Interviewer: What surface does this 72-residue minibinder cover on its target, a DUF1844 domain-containing protein from Ferrimicrobium?

The target sequence: MPAEDEKILQLQQELLNADPATIVANHAYGLFELAGLYLGATPPRLNDASLAIDAFAGMLSAIEDRLGDVGEPLQDGLRQLQAAFIQVAKLDHEPNRTPPMTPNSSASD

The starting binder: MSERRGDILLSNRGYRRIIRAYFRSQRELLEKLRKGAKEKGADPEVLEFIERQMKIMEERKKAYEEEFKELD

Predicted complex (target, then binder):
């Protein structure tokens, strides 16, 4: 067995020893972050955000009660993303923008 | 320029709370993975990989916190 395969197996074993609710919660947080990134893009990537939000919602609908203490924050995050989607979609359909200074764009390099 | 679209979400106090919870959860997971690997005598490259993921996570968290501060 190649040495790289042994290192992969060691990492996989640590994942198997970790709490599955913690692992799954981190994937849910990942979908939350991904949706936020698409909503915050310039221009916003609304179809991609919608995909991430729908995946996040479906995941929480199925298993939120099995995520312990993080279930409530994640459900709150879903509500925040859904509200933000509506706000961003409304502004994006009015493509009139006045370009103020862009300090946040510079900061995000 | 639609740099303001993301400001709606990044300025929201509830959103920021959840982003912080995300990084707290990732840190806890990565710390547990490192501890388990170390206890089992994992190859040093496995430990270094986990530690690189922790460093990347902290840099991402810092970038969010800087963005939050600039929008306040």
């Amino acid at each position: 067995m190649p040495a790289e395969d042994e290192k992969i197996l060691q990492l996989q074993q640590e994942l198997l020893n970790a709490d599955p609710a913690t692992i799954v919660a981190n994937h849910a947080y990942g979908l939350f972050e991904l949706a936020g990134l698409y909503l915050g893009a310039t221009p916003p990537r609304l179809n991609d955000a919608s995909l991430a939000i729908d995946a996040f919602a479906g995941m929480l609908s199925a298993i939120e009660d099995r995520l312990g203490d993080v279930g409530e924050p994640l459900q709150d995050g879903l509500r925040q993303l859904q509200a933000a989607f509506i706000q961003v979609a409304k502004l994006d359909h009015e493509p009139n923008r006045t370009p103020p200074m862009t300090p946040n764009s510079s900061a995000s390099d | 320029m639609s740099e303001r679209r993301g400001d709606i979400l990044l300025s929201n106090r509830g959103y920021r709370r959840i982003i912080r919870a995300y990084f707290r959860s990732q840190r806890e997971l990565l710390e547990k993975l490192r501890k388990g690997a170390k206890e089992k005598g994992a190859d040093p490259e496995v430990l270094e990989f986990i530690e690189r993921q922790m460093k990347i996570m902290e840099e991402r968290k810092k970038a969010y916190e800087e963005e939050f501060k600039e929008l306040d």

Designer: A mostly helical surface, running from the target's Leu11 and Leu15, past aromatic Tyr29 and Phe32, to Val88 and Leu91, with acidic Glu14, Glu33 and Asp76 along the way. All structures and binding changes here are computed predictions, not observations.

Interviewer: What is your estimate for arginine in place of the binder's Lys40?

Designer: It strengthens binding, by this prediction, and is kept. This second-helix position retains its salt bridge to the target's Glu14 and now also rests against Asn17, plausibly because arginine's broad tip can reach both.

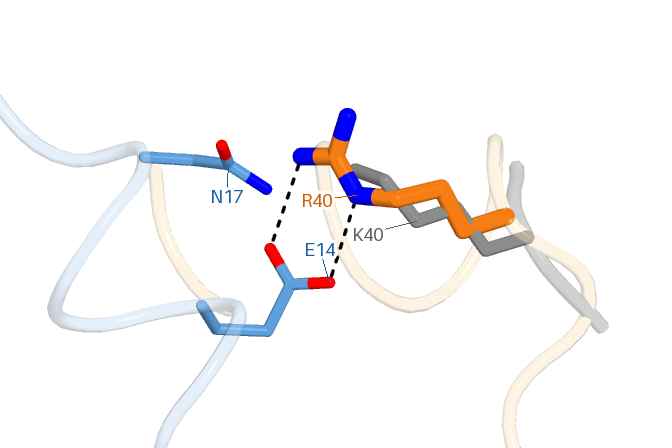
Arginine (orange) in place of Lys40 (gray), with the target's Glu14 and Asn17 in blue. Dashes in these pictures mark polar contacts in a single prediction; a bond that most other predictions lack is treated as absent in the text.

Interviewer: Rate arginine in place of Ile19.

Designer: Very harmful, most likely, so Ile19 stays. It lies against the target's Phe32, and arginine yields no reliable model of the complex. I infer that this hydrophobic spot accommodates a long, charged side chain poorly.

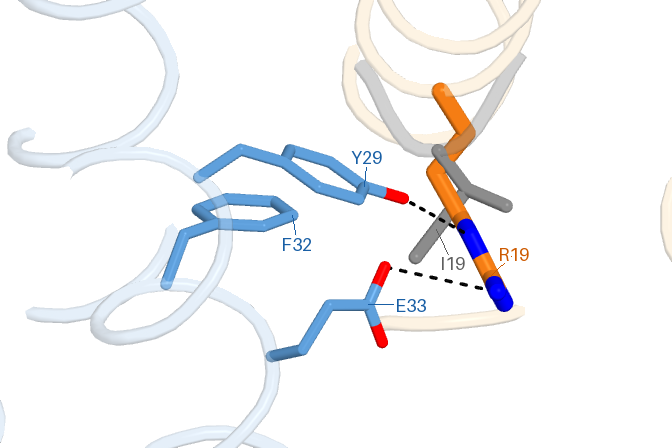
Arginine in place of Ile19, with the target's Tyr29, Phe32 and Glu33.

Interviewer: Does binding rise with valine in place of Leu9, tyrosine in place of Leu33 and lysine in place of Arg40?

Designer: No, predicted binding falls sharply, and none is kept. Leu9 contacted the target's Gly36, Leu39 and Ala84, and Leu33 its Glu14 and Leu15; the variant's placement is uncertain. Lysine was tolerated originally, which casts suspicion on the other two.

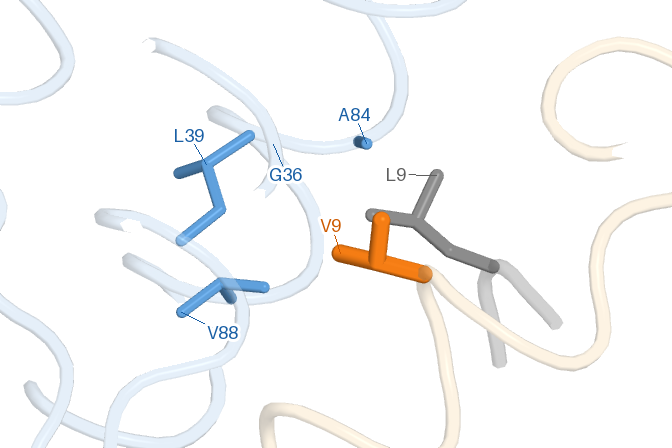
Valine in place of Leu9, with the target's Gly36, Leu39 and Ala84.

Interviewer: Imagine only asparagine in place of Ala42. How would affinity compare?

Designer: Predicted affinity is much lower than for the best design so far, so alanine stays. Either loop residue only grazes the target's Gln10. The binder's Ala37 loses its hold on the target's Glu14, but the local contacts don't explain why.

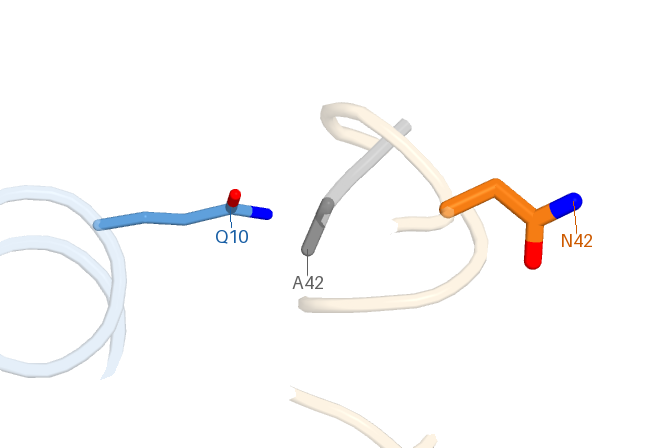
Asparagine in place of Ala42, with the target's Gln10.

Interviewer: Identify the impact of isoleucine in place of Tyr22, phenylalanine in place of Gln26 and glutamate in place of Leu29.

Designer: Computed binding strength decreases greatly; all are dropped. The originals met the target from Thr22 to Glu33, and no dependable complex emerges without them. Charge beside the target's Ile23 could be costly, but no change is isolated.

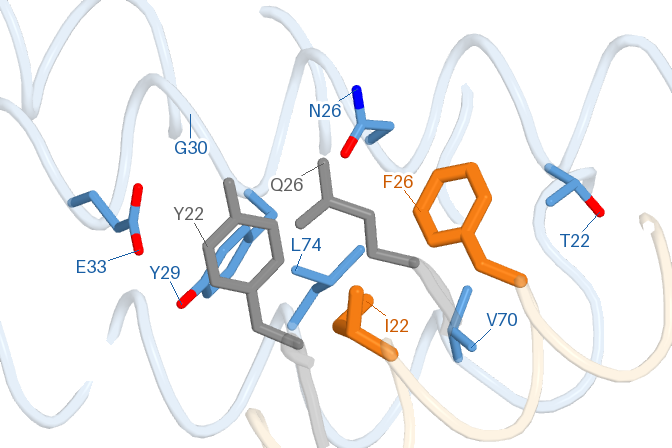
Isoleucine in place of Tyr22 and phenylalanine in place of Gln26, with the target's Asn26, Tyr29 and Glu33.

Interviewer: Your estimate for isoleucine in place of Leu9, threonine in place of Ile18 and glycine in place of Ala21?

Designer: They strengthen predicted binding and carry forward. All three make less contact themselves, though Thr18 still meets the target's Tyr29 and Phe32. The benefit may lie elsewhere: the binder's Asn12 gains a hydrogen bond to the target's Gln80, and the binder's Ile8 and Tyr15 gain packing.

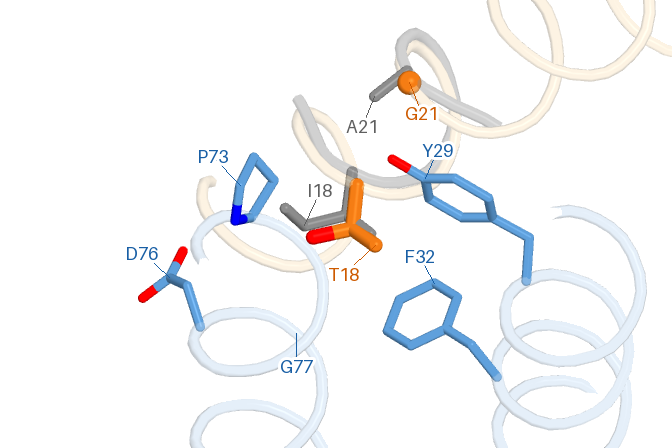
Threonine in place of Ile18 and glycine in place of Ala21, with the target's Tyr29, Phe32 and Gly77.

Interviewer: Rate proline in place of Ile8, arginine in place of Ser25 and phenylalanine in place of Leu33.

Designer: Very harmful, the prediction says, so they are discarded. Ser25's hydrogen bonding to the target's Asn26 disappears. Pro8 keeps its predecessor's partners and Phe33 adds the target's Ile23, but proline may distort the first helix.

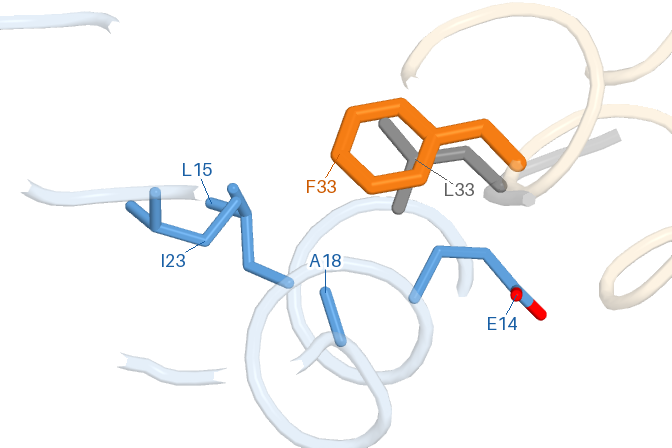
Phenylalanine in place of Leu33, with the target's Glu14, Leu15 and Ile23.

Interviewer: Say whether tryptophan in place of Glu45, with tyrosine in place of Val46, raises binding.

Designer: It doesn't; modelled binding drops steeply, and neither stays. These third-helix rings touch more of the target, but the salt bridge to its Lys7 goes, and the binder's Leu33 loses its packing. Their bulk may push the neighbouring helix away.

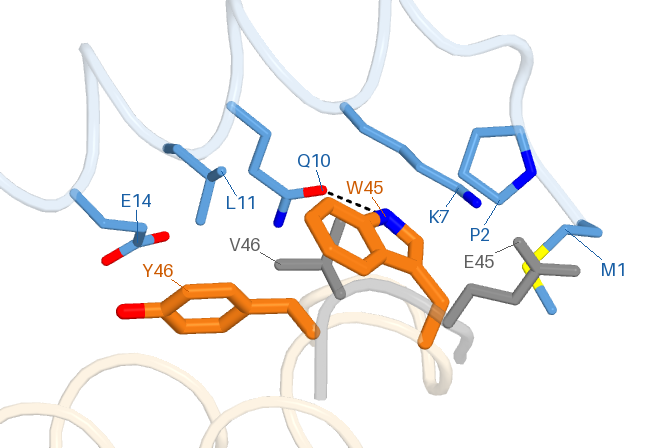
Tryptophan in place of Glu45 and tyrosine in place of Val46, with the target's Lys7, Gln10 and Leu11.

Interviewer: Imagine methionine in place of Gly21, threonine in place of Lys32 and arginine in place of Glu45.

Designer: Expected affinity is far lower, so none is adopted. Met21 lies against the target's Tyr29 and Pro73, and position 32 still has no stable partner. Arg45 forfeits the salt bridge to the target's Lys7, making charge reversal a plausible contributor.

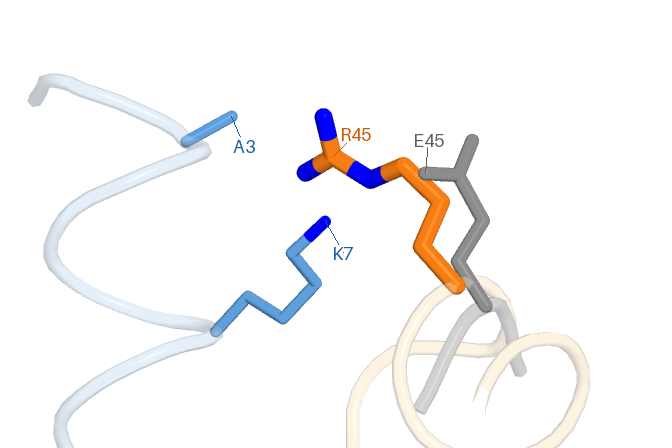
Arginine in place of Glu45, with the target's Ala3 and Lys7.

Interviewer: What is the impact of isoleucine in place of Thr18 and serine in place of Ala37?

Designer: Predicted binding strength decreases, and both are dropped. Ile18 regains the target's Pro73, but Ser37 lacks alanine's backbone hydrogen bond to the target's Glu14, and the binder's Arg40 leaves the target's Asn17. Those losses may outweigh the gain.

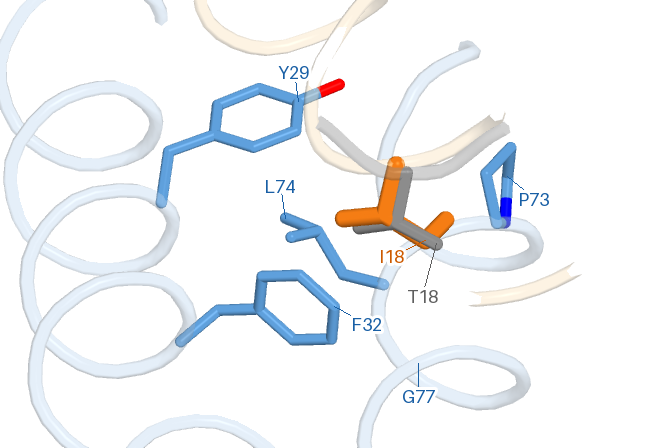
Isoleucine in place of Thr18, with the target's Tyr29, Phe32 and Pro73.

Interviewer: Would methionine in place of Tyr22, with asparagine in place of Tyr64, strengthen, weaken or preserve binding?

Designer: Preserve it, by this prediction, so the best design so far stands. Methionine covers the target's Tyr29 and Glu33 as tyrosine did. Asn64 gives up a hydrogen bond to that glutamate, suggesting the bond is dispensable here.

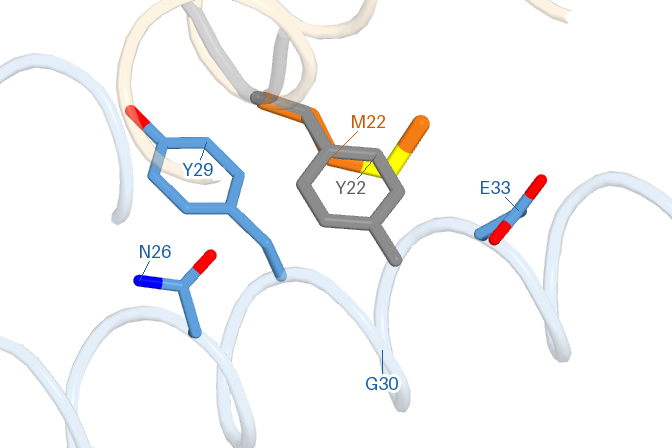
Methionine in place of Tyr22, with the target's Tyr29 and Glu33.

Interviewer: Rate methionine in place of Glu3.

Designer: Neutral, most likely, and not kept. Neither residue at this loop position makes lasting contact with the target.

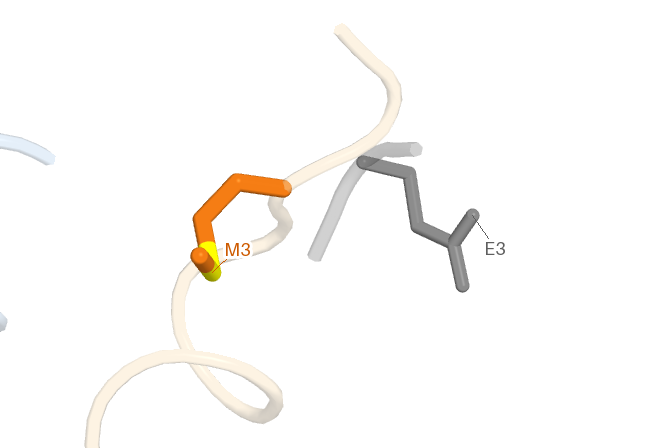
Methionine in place of Glu3, with no target residue near enough to draw.

Interviewer: Does binding rise with leucine in place of Ile8, threonine in place of Tyr22 and methionine in place of Leu29?

Designer: No, it is predicted to fall, so the originals stay. Each sheds target partners: Leu8 loses Gln87 and Val88, the binder's Thr22 loses Glu33, and Met29 loses the target's Thr22. New contacts elsewhere apparently don't compensate.

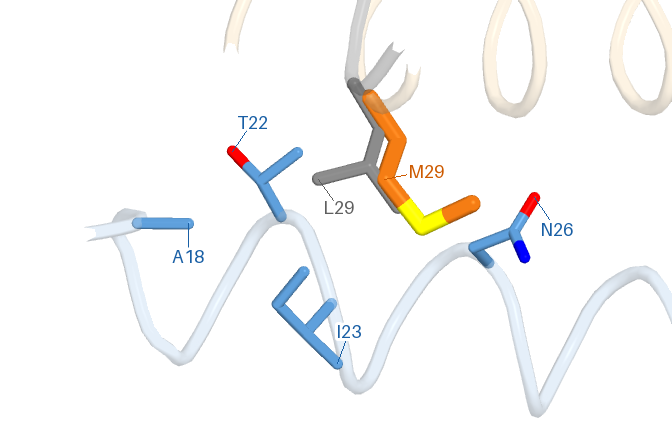
Methionine in place of Leu29, with the target's Thr22, Ile23 and Asn26.

Interviewer: Imagine arginine in place of Tyr22, valine in place of Leu33 and tyrosine in place of Arg60.

Designer: Computed affinity is much lower; none carries forward. The salt bridge to the target's Glu33 moves from position 60 to 22, while shorter Val33 no longer reaches the target's Leu15. Relocating a charge pair may do little to offset lost hydrophobic contact.

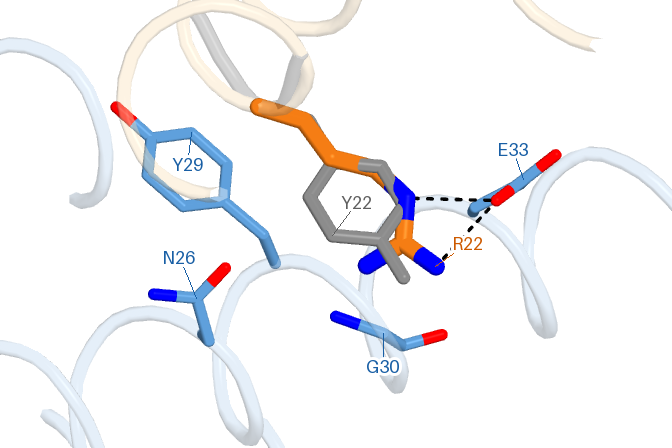
Arginine in place of Tyr22, with the target's Tyr29 and Glu33.

Interviewer: Identify the impact of asparagine in place of Ser2, isoleucine in place of Gly14 and glutamine in place of Lys32.

Designer: Predicted binding strength increases, and all are kept. Ile14 settles against the target's Asp76 and Gln80, which glycine hardly reached, and Gln32 gains a hydrogen bond to the backbone of the target's Asp19. Either could help; Asn2 has no steady partner.

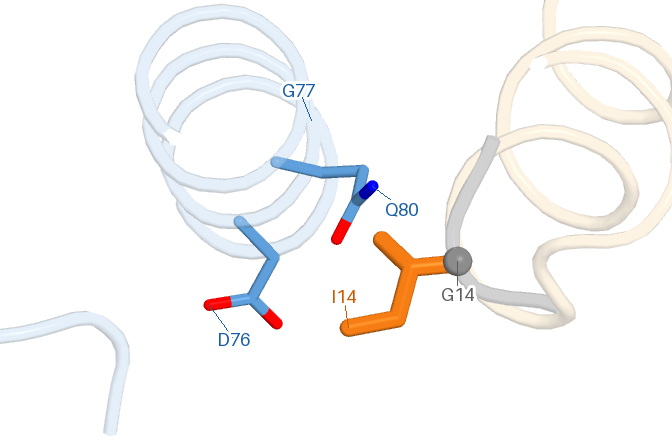
Isoleucine in place of Gly14, with the target's Asp76, Gly77 and Gln80.

Interviewer: Your estimate for methionine in place of Ile14, isoleucine in place of Leu33 and arginine in place of Ala42?

Designer: They weaken modelled binding and are dropped. Arg42 gains a salt bridge to the target's Glu14, but Ile33 loses the target's Leu15. The target's Asp76 also loses both its packing with position 14 and its salt bridge to the binder's Arg17, perhaps a greater cost overall.

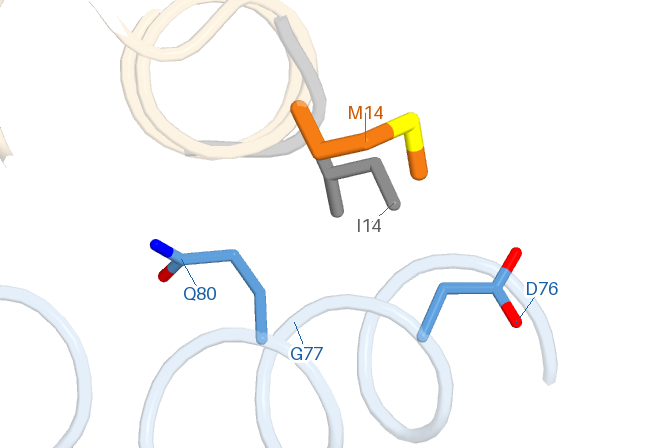
Methionine in place of Ile14, with the target's Asp76, Gly77 and Gln80.

Interviewer: Rate alanine in place of Gly6 and asparagine in place of Ser25.

Designer: Beneficial, most likely, and both are kept. Ala6 firms up a faint contact with the target's Gly40 and may steady the first helix. Asn25 stays against the target's Tyr29 and adds a hydrogen bond to its Thr22 backbone. Their contributions can't be separated.

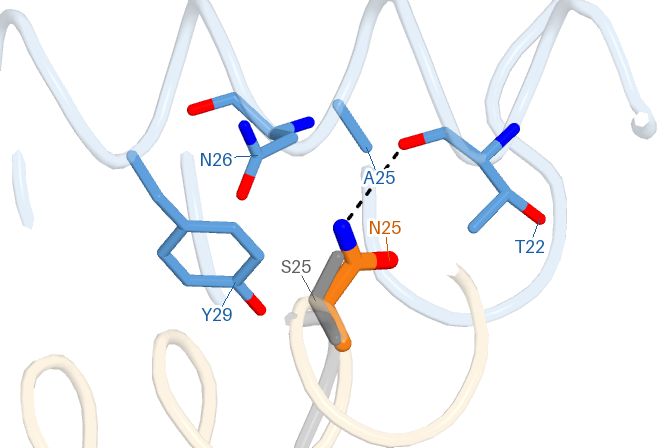
Asparagine in place of Ser25, with the target's Thr22, Asn26 and Tyr29.

Interviewer: Which design is best overall?

Designer: That variant, with a confidently modelled interface and far better predicted binding than the start. It carries Asn2, Ala6, Ile9, Ile14, Thr18, Gly21, Asn25, Gln32 and Arg40.

Its sequence: MNERRADIILSNRIYRRTIRGYFRNQRELLEQLRKGAKERGADPEVLEFIERQMKIMEERKKAYEEEFKELD

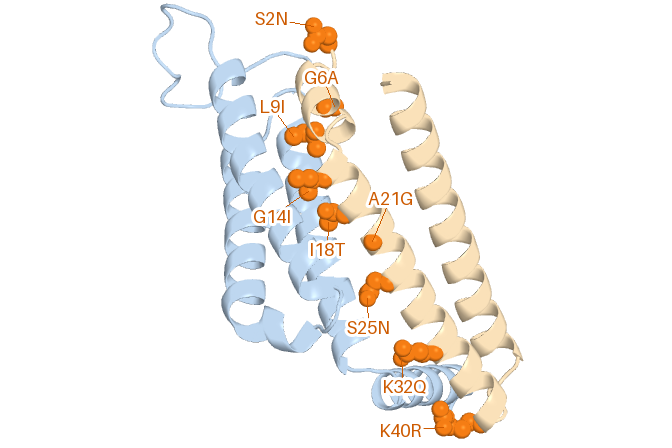
The final complex, target pale blue and binder pale orange, with changed side chains as orange spheres.

Interviewer: What does this target want from a binder?

Designer: The predictions favor a hydrophobic face along the second helix: Ile19 on the target's Phe32, tyrosine or perhaps methionine at 22 on its Tyr29, Leu29 on its Ile23, and Leu33 on its Leu15. In the first helix, Ile8 covers the target's Leu91.

Around these, they favor complementary charges, with the binder's Arg17, Arg40 and Glu45 facing the target's Asp76, Glu14 and Lys7. Nonpolar side chains at 6 and 14, and amides at 25 and 32 that reach the target's backbone, also feature in improved variants.

They disfavor arginine at 19, asparagine at 42, and paired large aromatics at 45 and 46. Every variant replacing Ile8, Leu29, Leu33 or Glu45 fares worse too, though always alongside other changes. Avoid adding contacts at those positions' expense.